# Designing a minibinder for a LysR family transcriptional regulator

The starting design is a 91-residue minibinder set against a LysR family transcriptional regulator, or possibly one domain of it.

Target sequence: MDLELRHLRMVVAVAESGSVTKAAASLGLSQPALTAQLNRIDRALGGHVFTRDRLGARATPLGETLLRHARVVLPAMAVLVDDTRRMVAGASSCGRALRVGTAGTAIGGLFVNRVHVALRDVTVTPATSWSVEGTAARLAAGALDVALVGTCADDAPPTDGDVVWTEVSCDPVVALVHAGHRHARATTVPLAALADEVWLASPGDGCFERCFVAACTRAGFTPRGLGESDRTSAIDQVRAGHAVGLAQPLLLDVPGVHAVAIEGAPLRWRQLVGWRRDTADRVDVDAVVAAARSAHADAVDRSPEYASWFTAVPTARTAPPTSREPRRQRLREVAGTPVRDARRPPGRPPHNAGV

Starting binder: MREFTPEEEAEIDKQLAYFKEVYPDLTDEQYAIVKDFMRQALDFLNNRPDGVIVFGYNSPDEEEQELLSLLLDFQPVVLSIFEFERRKRRR

The two are predicted to dock like this:
Amino acid sequence: MDLELRHLRMVVAVAESGSVTKAAASLGLSQPALTAQLNRIDRALGGHVFTRDRLGARATPLGETLLRHARVVLPAMAVLVDDTRRMVAGASSCGRALRVGTAGTAIGGLFVNRVHVALRDVTVTPATSWSVEGTAARLAAGALDVALVGTCADDAPPTDGDVVWTEVSCDPVVALVHAGHRHARATTVPLAALADEVWLASPGDGCFERCFVAACTRAGFTPRGLGESDRTSAIDQVRAGHAVGLAQPLLLDVPGVHAVAIEGAPLRWRQLVGWRRDTADRVDVDAVVAAARSAHADAVDRSPEYASWFTAVPTARTAPPTSREPRRQRLREVAGTPVRDARRPPGRPPHNAGV
Amino acid sequence: MREFTPEEEAEIDKQLAYFKEVYPDLTDEQYAIVKDFMRQALDFLNNRPDGVIVFGYNSPDEEEQELLSLLLDFQPVVLSIFEFERRKRRR
């Protein structure tokens, strides 16, 4: 049997649902038909892609390898179809779409909006993911035109394909604590002072947990671990006093949660904008980089405490603190539309993929 | 887009409540648009196992584009919905 794209879709569908019956329904197949196809795939590969019990299906190590490759191949096929369809429609008044990926970033929406404004003759199509690695792979495969991703400051950029990465920012990671925490009112807190805490960050596939453990080791302790939680559940646990969160300084402000700078900024989060090298032939990549830097500047302007969080010794590639002290000014409302103040309490949650 | 389960609707409502805490000055119509983006995200996860959410070519007007930008800045709502779907699959 030759392995075909439809077989990759079947394997991915089973993995994502955890159920052959549910995957069959989503594919428009009977459950016996999908089971027969999975058995044929197993024979072609010489091993089982899934193990099964009464309650579901789980990928084997062989299955995990196949899924990793399928997540590259299937998007590449989708891009081929989209690109050919756009070529057929290319003389239409609609122009072309620019596929913009975001992962591991607090400024993804500002970036998308700034790109939309800067490149008026294209329609921006945002594609968001929790996976920095997956986003980089999609960029390299041509499924995305440009991407904005986050990574640890000490890590190399993703190396997939012929992709150019440019740094937009390098920001300190801050601690989120409940309002009654003993450090909630501190200007800064040493990382070691939080050694016994229960730590939360968003799920990810990047470098962040490794970077976190390394920072704790340098501070003289081994953390109890780094739990994964979605943003809103993490906020609930922090607000209740059950955990400490890790976040970028461009935070949302929520009642009962305070952001506290970590002395010396031992964790930093770098944001990179990227494109395939040949994309520069058809996209104004200088405008894209400028849009990303403007998006970061806008986010800094919304965080009046941002500059105070750079009281620790800066490291290489750290974005400079703003030199202007933001002043809270209430502009008069016109026609019931509120004027957004440049000063906001920090409150943007931590990013998932290695944030 | 299929009907969501009561559990899925509860998760969307929880995410919208947090979005309202961050962006309290929007109209009820604007929150309904944001809620629809959250529903689109969950529908993508339920029907497209590659784990990527694409907000497509349906030429959203300028207001819808700005609301989508706010949702993307809020944090990938997809992470909360995506985690919910992972927990469902493990059960």
């Amino acid at each position: 049997m030759d392995l075909e794209l439809r077989h990759l879709r079947m394997v991915v569908a089973v993995a994502e649902s955890g159920s052959v019956t549910k995957a069959a329904a989503s594919l428009g197949l009977s459950q016996p038909a999908l089971t027969a196809q999975l058995n044929r795939i197993d024979r072609a590969l010489g091993g089982h892609v899934f193990t099964r019990d009464r309650l579901g299906a789980r990928a084997t190590p062989l299955g995990e390898t196949l899924l990793r490759h399928a997540r590259v191949v299937l998007p590449a096929m989708a891009v081929l179809v989209d690109d050919t369809r756009r070529m057929v429609a290319g003389a239409s008044s609609c122009g072309r779409a620019l596929r913009v990926g975001t992962a591991g970033t607090a400024i993804g929406g500002l970036f998308v909006n700034r790109v939309h404004v800067a490149l008026r003759d294209v329609t921006v199509t945002p594609a968001t993911s929790w996976s920095v690695e997956g986003t980089a792979a999609r960029l390299a495969a041509g499924a995305l035109d440009v991407a904005l991703v986050g990574t640890c400051a000490d890590d190399a950029p993703p190396t997939d394909g012929d992709v150019v990465w440019t740094e937009v920012s390098c920001d300190p990671v801050v601690a989120l604590v409940h309002a009654g925490h003993r450090h909630a009112r501190a200007t800064t807190v040493p990382l070691a002072a939080l050694a016994d805490e229960v730590w939360l960050a968003s799920p990810g596939d990047g470098c962040f947990e490794r970077c976190f453990v390394a920072a704790c080791t340098r501070a003289g302790f081994t953390p109890r671990g780094l739990g994964e939680s979605d943003r809103t559940s993490a906020i609930d646990q922090v607000r209740a006093g059950h955990a400490v969160g890790l976040a970028q300084p461009l935070l949302l402000d929520v009642p009962g949660v305070h952001a506290v700078a970590i002395e010396g900024a031992p964790l930093r989060w770098r944001q990179l904008v990227g494109w395939r090298r040949d994309t520069a032939d058809r996209v104004d990549v200088d405008a894209v980089v400028a849009a990303a830097r403007s998006a970061h500047a806008d986010a800094v302007d919304r965080s009046p405490e941002y500059a105070s969080w750079f009281t620790a010794v800066p490291t290489a590639r750290t974005a400079p603190p703003t030199s202007r002290e933001p002043r809270r000014q209430r502009l008069r409302e016109v026609a019931g539309t509120p004027v957004r103040d440049a000063r906001r309490p920090p409150g943007r949650p931590p990013h998932n993929a290695g944030v | 887009m299929r009907e969501f389960t009561p559990e899925e609707e509860a998760e969307i409502d929880k995410q919208l409540a947090y979005f309202k805490e961050v962006y309290p000055d929007l109209t009820d119509e604007q929150y309904a648009i944001v809620k629809d983006f959250m529903r689109q995200a969950l529908d993508f996860l339920n029907n497209r196992p590659d784990g990527v959410i694409v907000f497509g070519y349906n030429s959203p007007d300028e207001e819808e584009q700005e609301l989508l930008s706010l949702l993307l800045d809020f944090q990938p709502v997809v992470l909360s919905i995506f985690e919910f779907e992972r927990r469902k699959r493990r059960r």

The binder's first strand pairs with a target strand at P126 and T128. Helix 1 lies against target T232, I235 and D236, helix 3 covers target G109 and L110, and helix 4 reaches target W130 and D230.

No experiment stands behind these structures or outcomes; all are predictions. Each variant carries one or more swaps in the binder and is compared with the parent, the best design so far.

## 1. I53H

Problem: Rank I53H against the parent: which binds the target more strongly?

Solution: The parent, by a wide predicted margin. Binder I53 sits in the first strand and makes a backbone hydrogen bond with target T128. Histidine could keep that bond in principle, yet the variant has no reliable placement. Perhaps a polar ring supports the strand less well than a branched hydrocarbon.

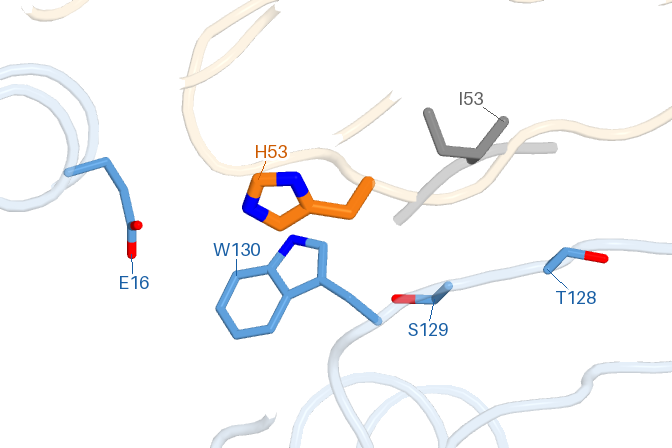
The I53H site with target E16, T128, S129 and W130, showing the old side chain in gray, the new in orange and target residues in blue. Dashes in these pictures mark polar contacts in a single prediction; a bond that most other predictions lack is treated as absent in the text.

## 2. D73L and R89K

Problem: Is a variant with D73L and R89K likely to gain or lose affinity?

Solution: It is predicted to lose heavily, and finds no convincing pose. In helix 3, binder D73 hydrogen-bonds to the backbone of target G109 and L110, which leucine's side chain cannot do. In helix 4, binder R89 forms a salt bridge with target E16; lysine keeps the charge but has fewer hydrogen-bond donors. Either swap could be responsible.

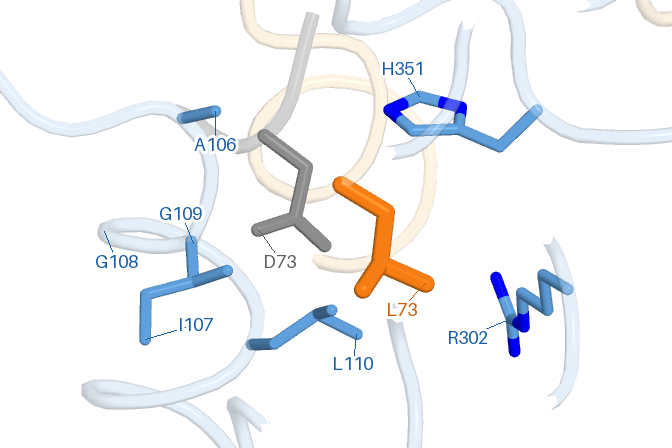
D73L beside target A106 through L110, R302 and H351.

## 3. F55Y and D73N

Problem: If F55Y and D73N were made, would binding suffer?

Solution: Yes, severely, according to the prediction, which cannot place the binder with confidence. Binder F55 pairs through its backbone with target P126, and tyrosine adds a hydroxyl to that strand. Asparagine keeps D73's size but drops its charge, possibly loosening its hold on the target backbone. The two effects cannot be separated.

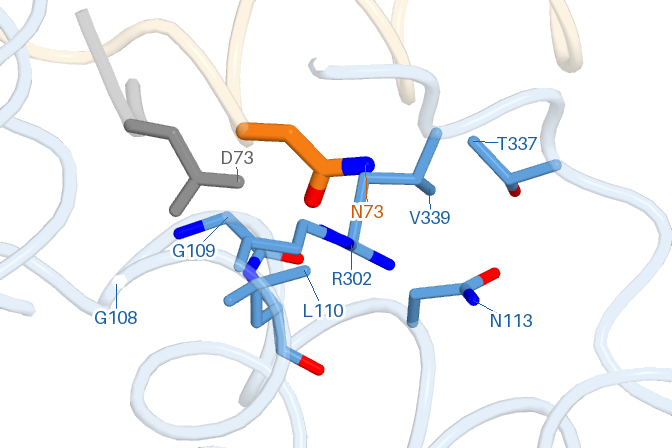
D73N near target G108, G109, L110, N113 and R302.

## 4. Y18Q

Problem: Suppose the parent acquires Y18Q. Which way does binding move?

Solution: Probably nowhere; predicted binding stays about level. In helix 1, binder Y18 rests on target T232 and I235 and hydrogen-bonds to D236. Glutamine preserves these contacts and adds a bond to T232's backbone as the pose shifts. The ring seems replaceable, but the parent stays.

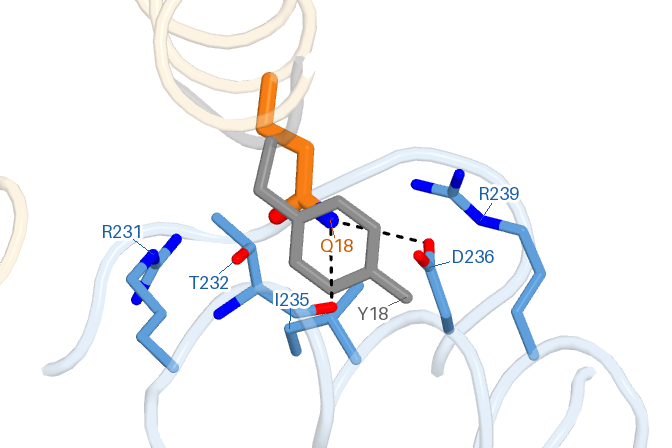
Y18Q among target R231, T232, I235, D236 and R239.

## 5. I53V

Problem: Is the I53V variant a weaker or stronger partner?

Solution: Apparently neither, in the model. Valine keeps the backbone bond to target T128, and in a shifted pose binder V54 meets target A127. Unlike histidine, valine shares isoleucine's branched, nonpolar character, which may be what this strand needs. I53 is retained.

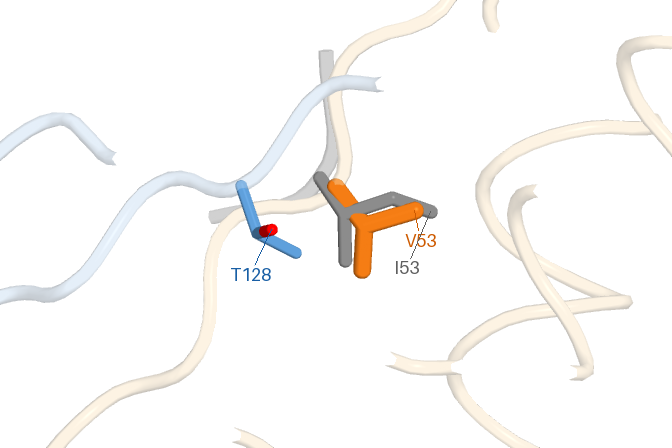
I53V next to target T128.

## 6. Q75M

Problem: Q75M would impair recognition of the target. True?

Solution: Not true; predicted recognition improves. Binder Q75, in helix 4, has no lasting target contact, whereas methionine lays its flexible, nonpolar chain on target T128. The pose also moves, bringing binder R48 into a salt bridge with target D82 and binder P76 onto target L251, so the benefit may be indirect. This variant becomes the parent.

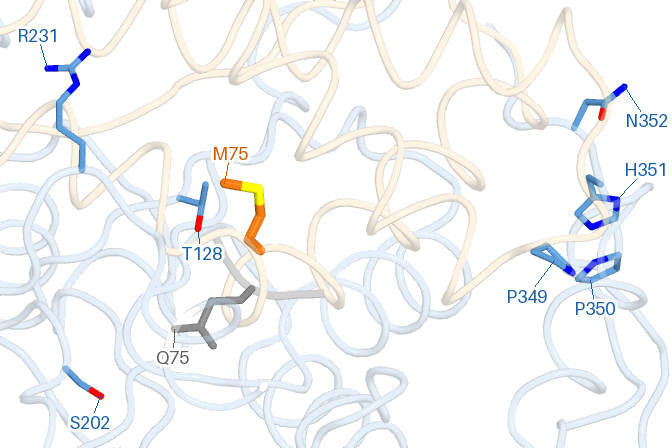
Q75M with target T128, S202, R231 and P349 through N352.

## 7. R48Y and L70E

Problem: Which binds more strongly, the parent or a variant with R48Y and L70E?

Solution: The parent is predicted to be far stronger, and the variant has no trustworthy pose. Tyrosine removes the charge that pairs binder loop residue R48 with target D82, though R48 also sits near the like-charged target R138. Glutamate adds charge in helix 3, where binder L70 grazes target R330 and L331. Neither swap can be blamed alone.

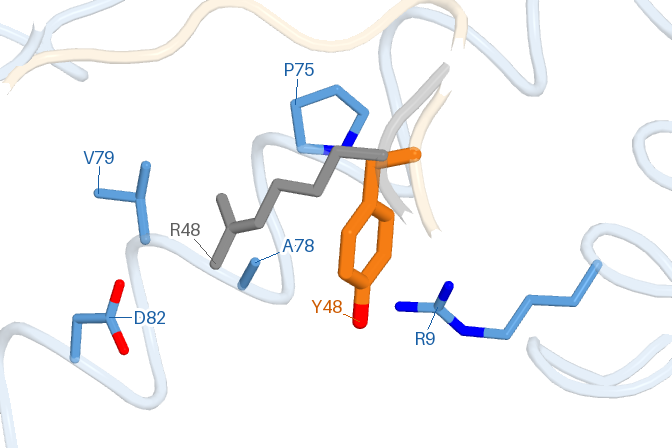
R48Y, with the variant overlaid on the parent's pose, near target R9, P75, A78, V79 and D82.

## 8. Y18F

Problem: Should Y18F gain or lose affinity?

Solution: It is expected to gain. In this parent, binder Y18 hydrogen-bonds to target D236 and leans on R239. Without the hydroxyl, the ring settles on target T232, I235 and V254, and the shifted pose lets binder Q15 bond to target T232. Since glutamine merely matched tyrosine, nonpolar packing seems worth more here than a bond to D236. Y18F is carried forward.

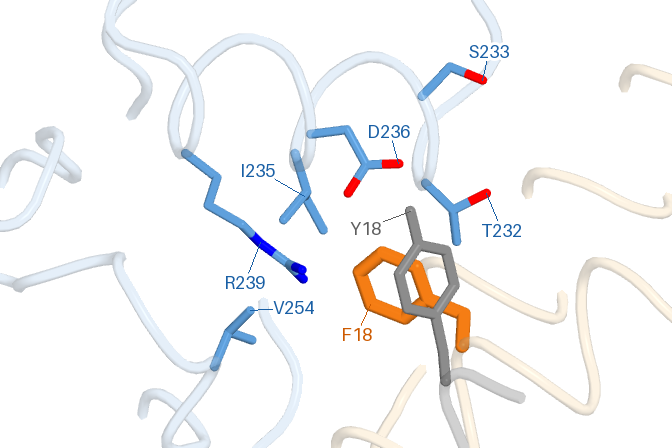
Y18F among target T232, S233, I235, D236, R239 and V254.

## 9. F18Y and L79Y

Problem: Would binding suffer with F18Y and L79Y?

Solution: Yes, predicted binding weakens. Binder Y18 still touches target I235 and V254, but both it and binder Q15 lose target T232. In helix 4, binder L79 lies on target W130 and R231; tyrosine leaves R231 and hydrogen-bonds to the backbone of target T128 and S129. Undoing Y18F could explain the decline, so L79Y's share is unclear. The parent stands.

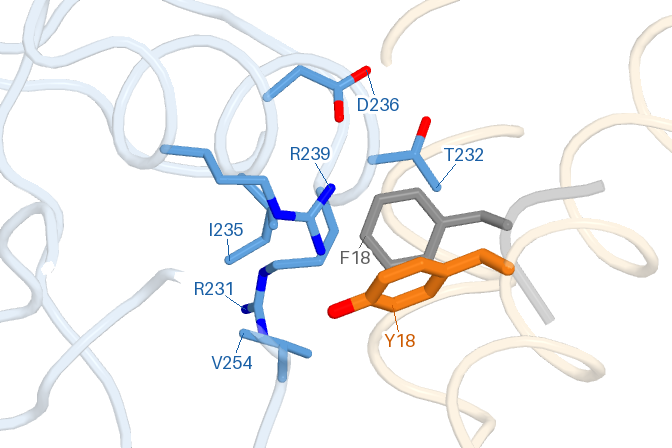
F18Y with target R231, T232, I235, D236, R239 and V254.

## 10. F18Y and V22R

Problem: If the parent acquires F18Y and V22R, which direction does binding take?

Solution: Steeply downward, the model suggests. Binder Y18 keeps target T232 but loses I235 and V254. Further along helix 1, binder V22 nestles against target L252, whereas arginine ends up near the positive target R302. Lost packing and charge repulsion plausibly add up, and both swaps are dropped.

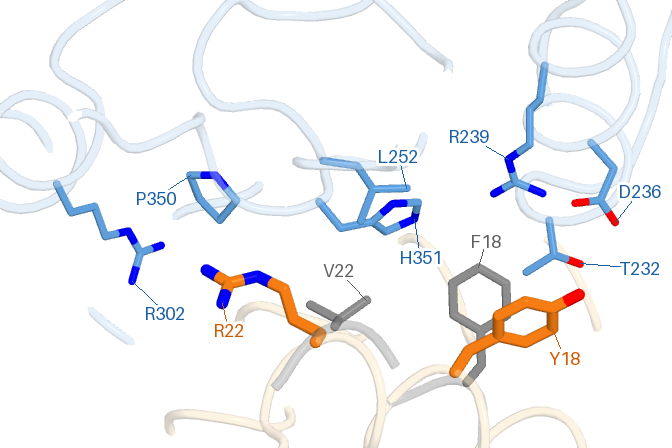
F18Y and V22R near target T232, D236, R239, L252 and R302.

## 11. R86L

Problem: Does R86L make a weaker or stronger partner?

Solution: Much weaker, by prediction, with no dependable pose. Binder R86, in helix 4, lies against target W130. Arginine can offer an aromatic ring both a long chain and a positive charge, while leucine is shorter and neutral. Still, this contact hardly explains so large a loss.

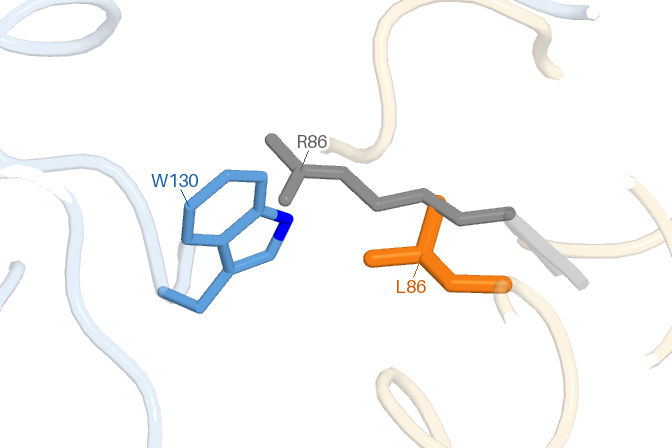
R86L beside target W130.

## 12. N47K and M75Q

Problem: N47K with M75Q would impair recognition. True?

Solution: Not true; recognition is computed to improve. Binder position 47, in helix 2, has no steady target contact as asparagine or lysine. Binder M75 by now only brushes target T105, and the restored glutamine rests on target H351. In the new pose, binder D50 bonds to target R138 and binder L70 meets target L331, while binder R86 leaves target W130, so that contact appears dispensable. Neither swap can take sole credit, and both pass into the new parent.

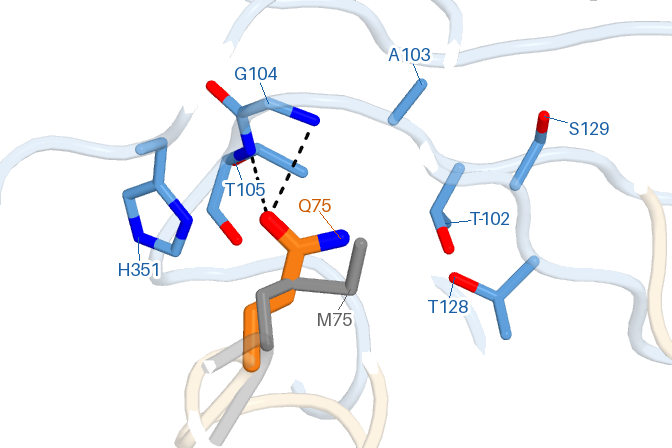
M75Q with target T102 through T105, T128, S129 and H351.

## 13. L79Y and F82I

Problem: Rank a variant with L79Y and F82I against the parent: which binds more strongly?

Solution: The parent, and the predicted gap is large. Binder Y79 keeps leucine's contacts with target W130 and R231 and adds T128. Nearby in helix 4, binder F82 spans target T128, S129 and W130, but the smaller isoleucine reaches only W130. Binder V22 and Y23 also slip off target L252. Reshaping this patch may unseat the binder, though neither swap is tested alone.

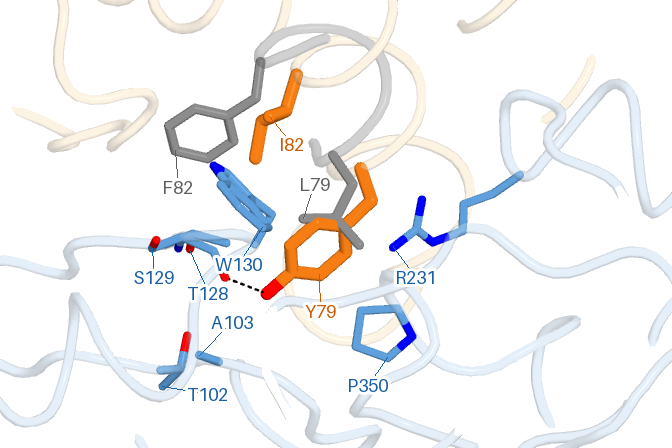
L79Y and F82I near target T128, S129, W130 and R231.

## What the target favors

The best design is variant 12, which differs from the start by Y18F and N47K. It has a confidently modelled interface and is predicted to bind far better than the start.

Final binder: MREFTPEEEAEIDKQLAFFKEVYPDLTDEQYAIVKDFMRQALDFLNKRPDGVIVFGYNSPDEEEQELLSLLLDFQPVVLSIFEFERRKRRR

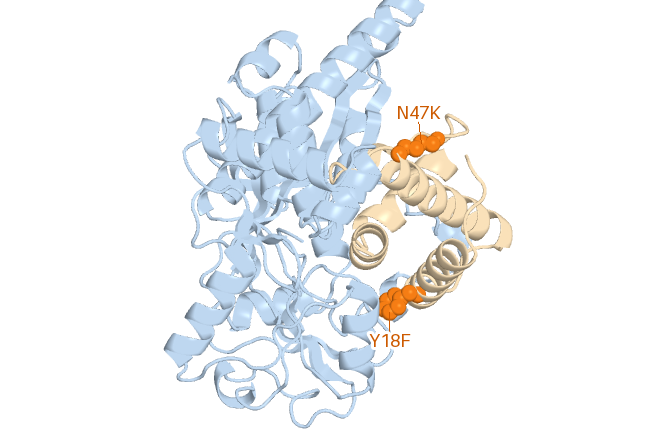
The final complex, with the target pale blue, the binder pale orange and side chains that differ from the start as orange spheres.

The predictions favor strand pairing between binder residues 53 and 55 and target T128 and P126, with isoleucine or valine at 53. In helix 1, they favor phenylalanine at 18 against target T232, I235 and V254, and nonpolar V22 against target L252. Helix 3 fares best with D73 facing the backbone of target G108 to L110, and helix 4 with L79 and F82 around target W130. Binder position 75 shows no fixed preference.

The clearest swaps to avoid are I53H and R86L, each costly in the predictions on its own. Removing the charge at binder position 73, placing arginine at 22 near target R302, enlarging 79 and shrinking 82 also look risky, though that evidence comes only from combined swaps.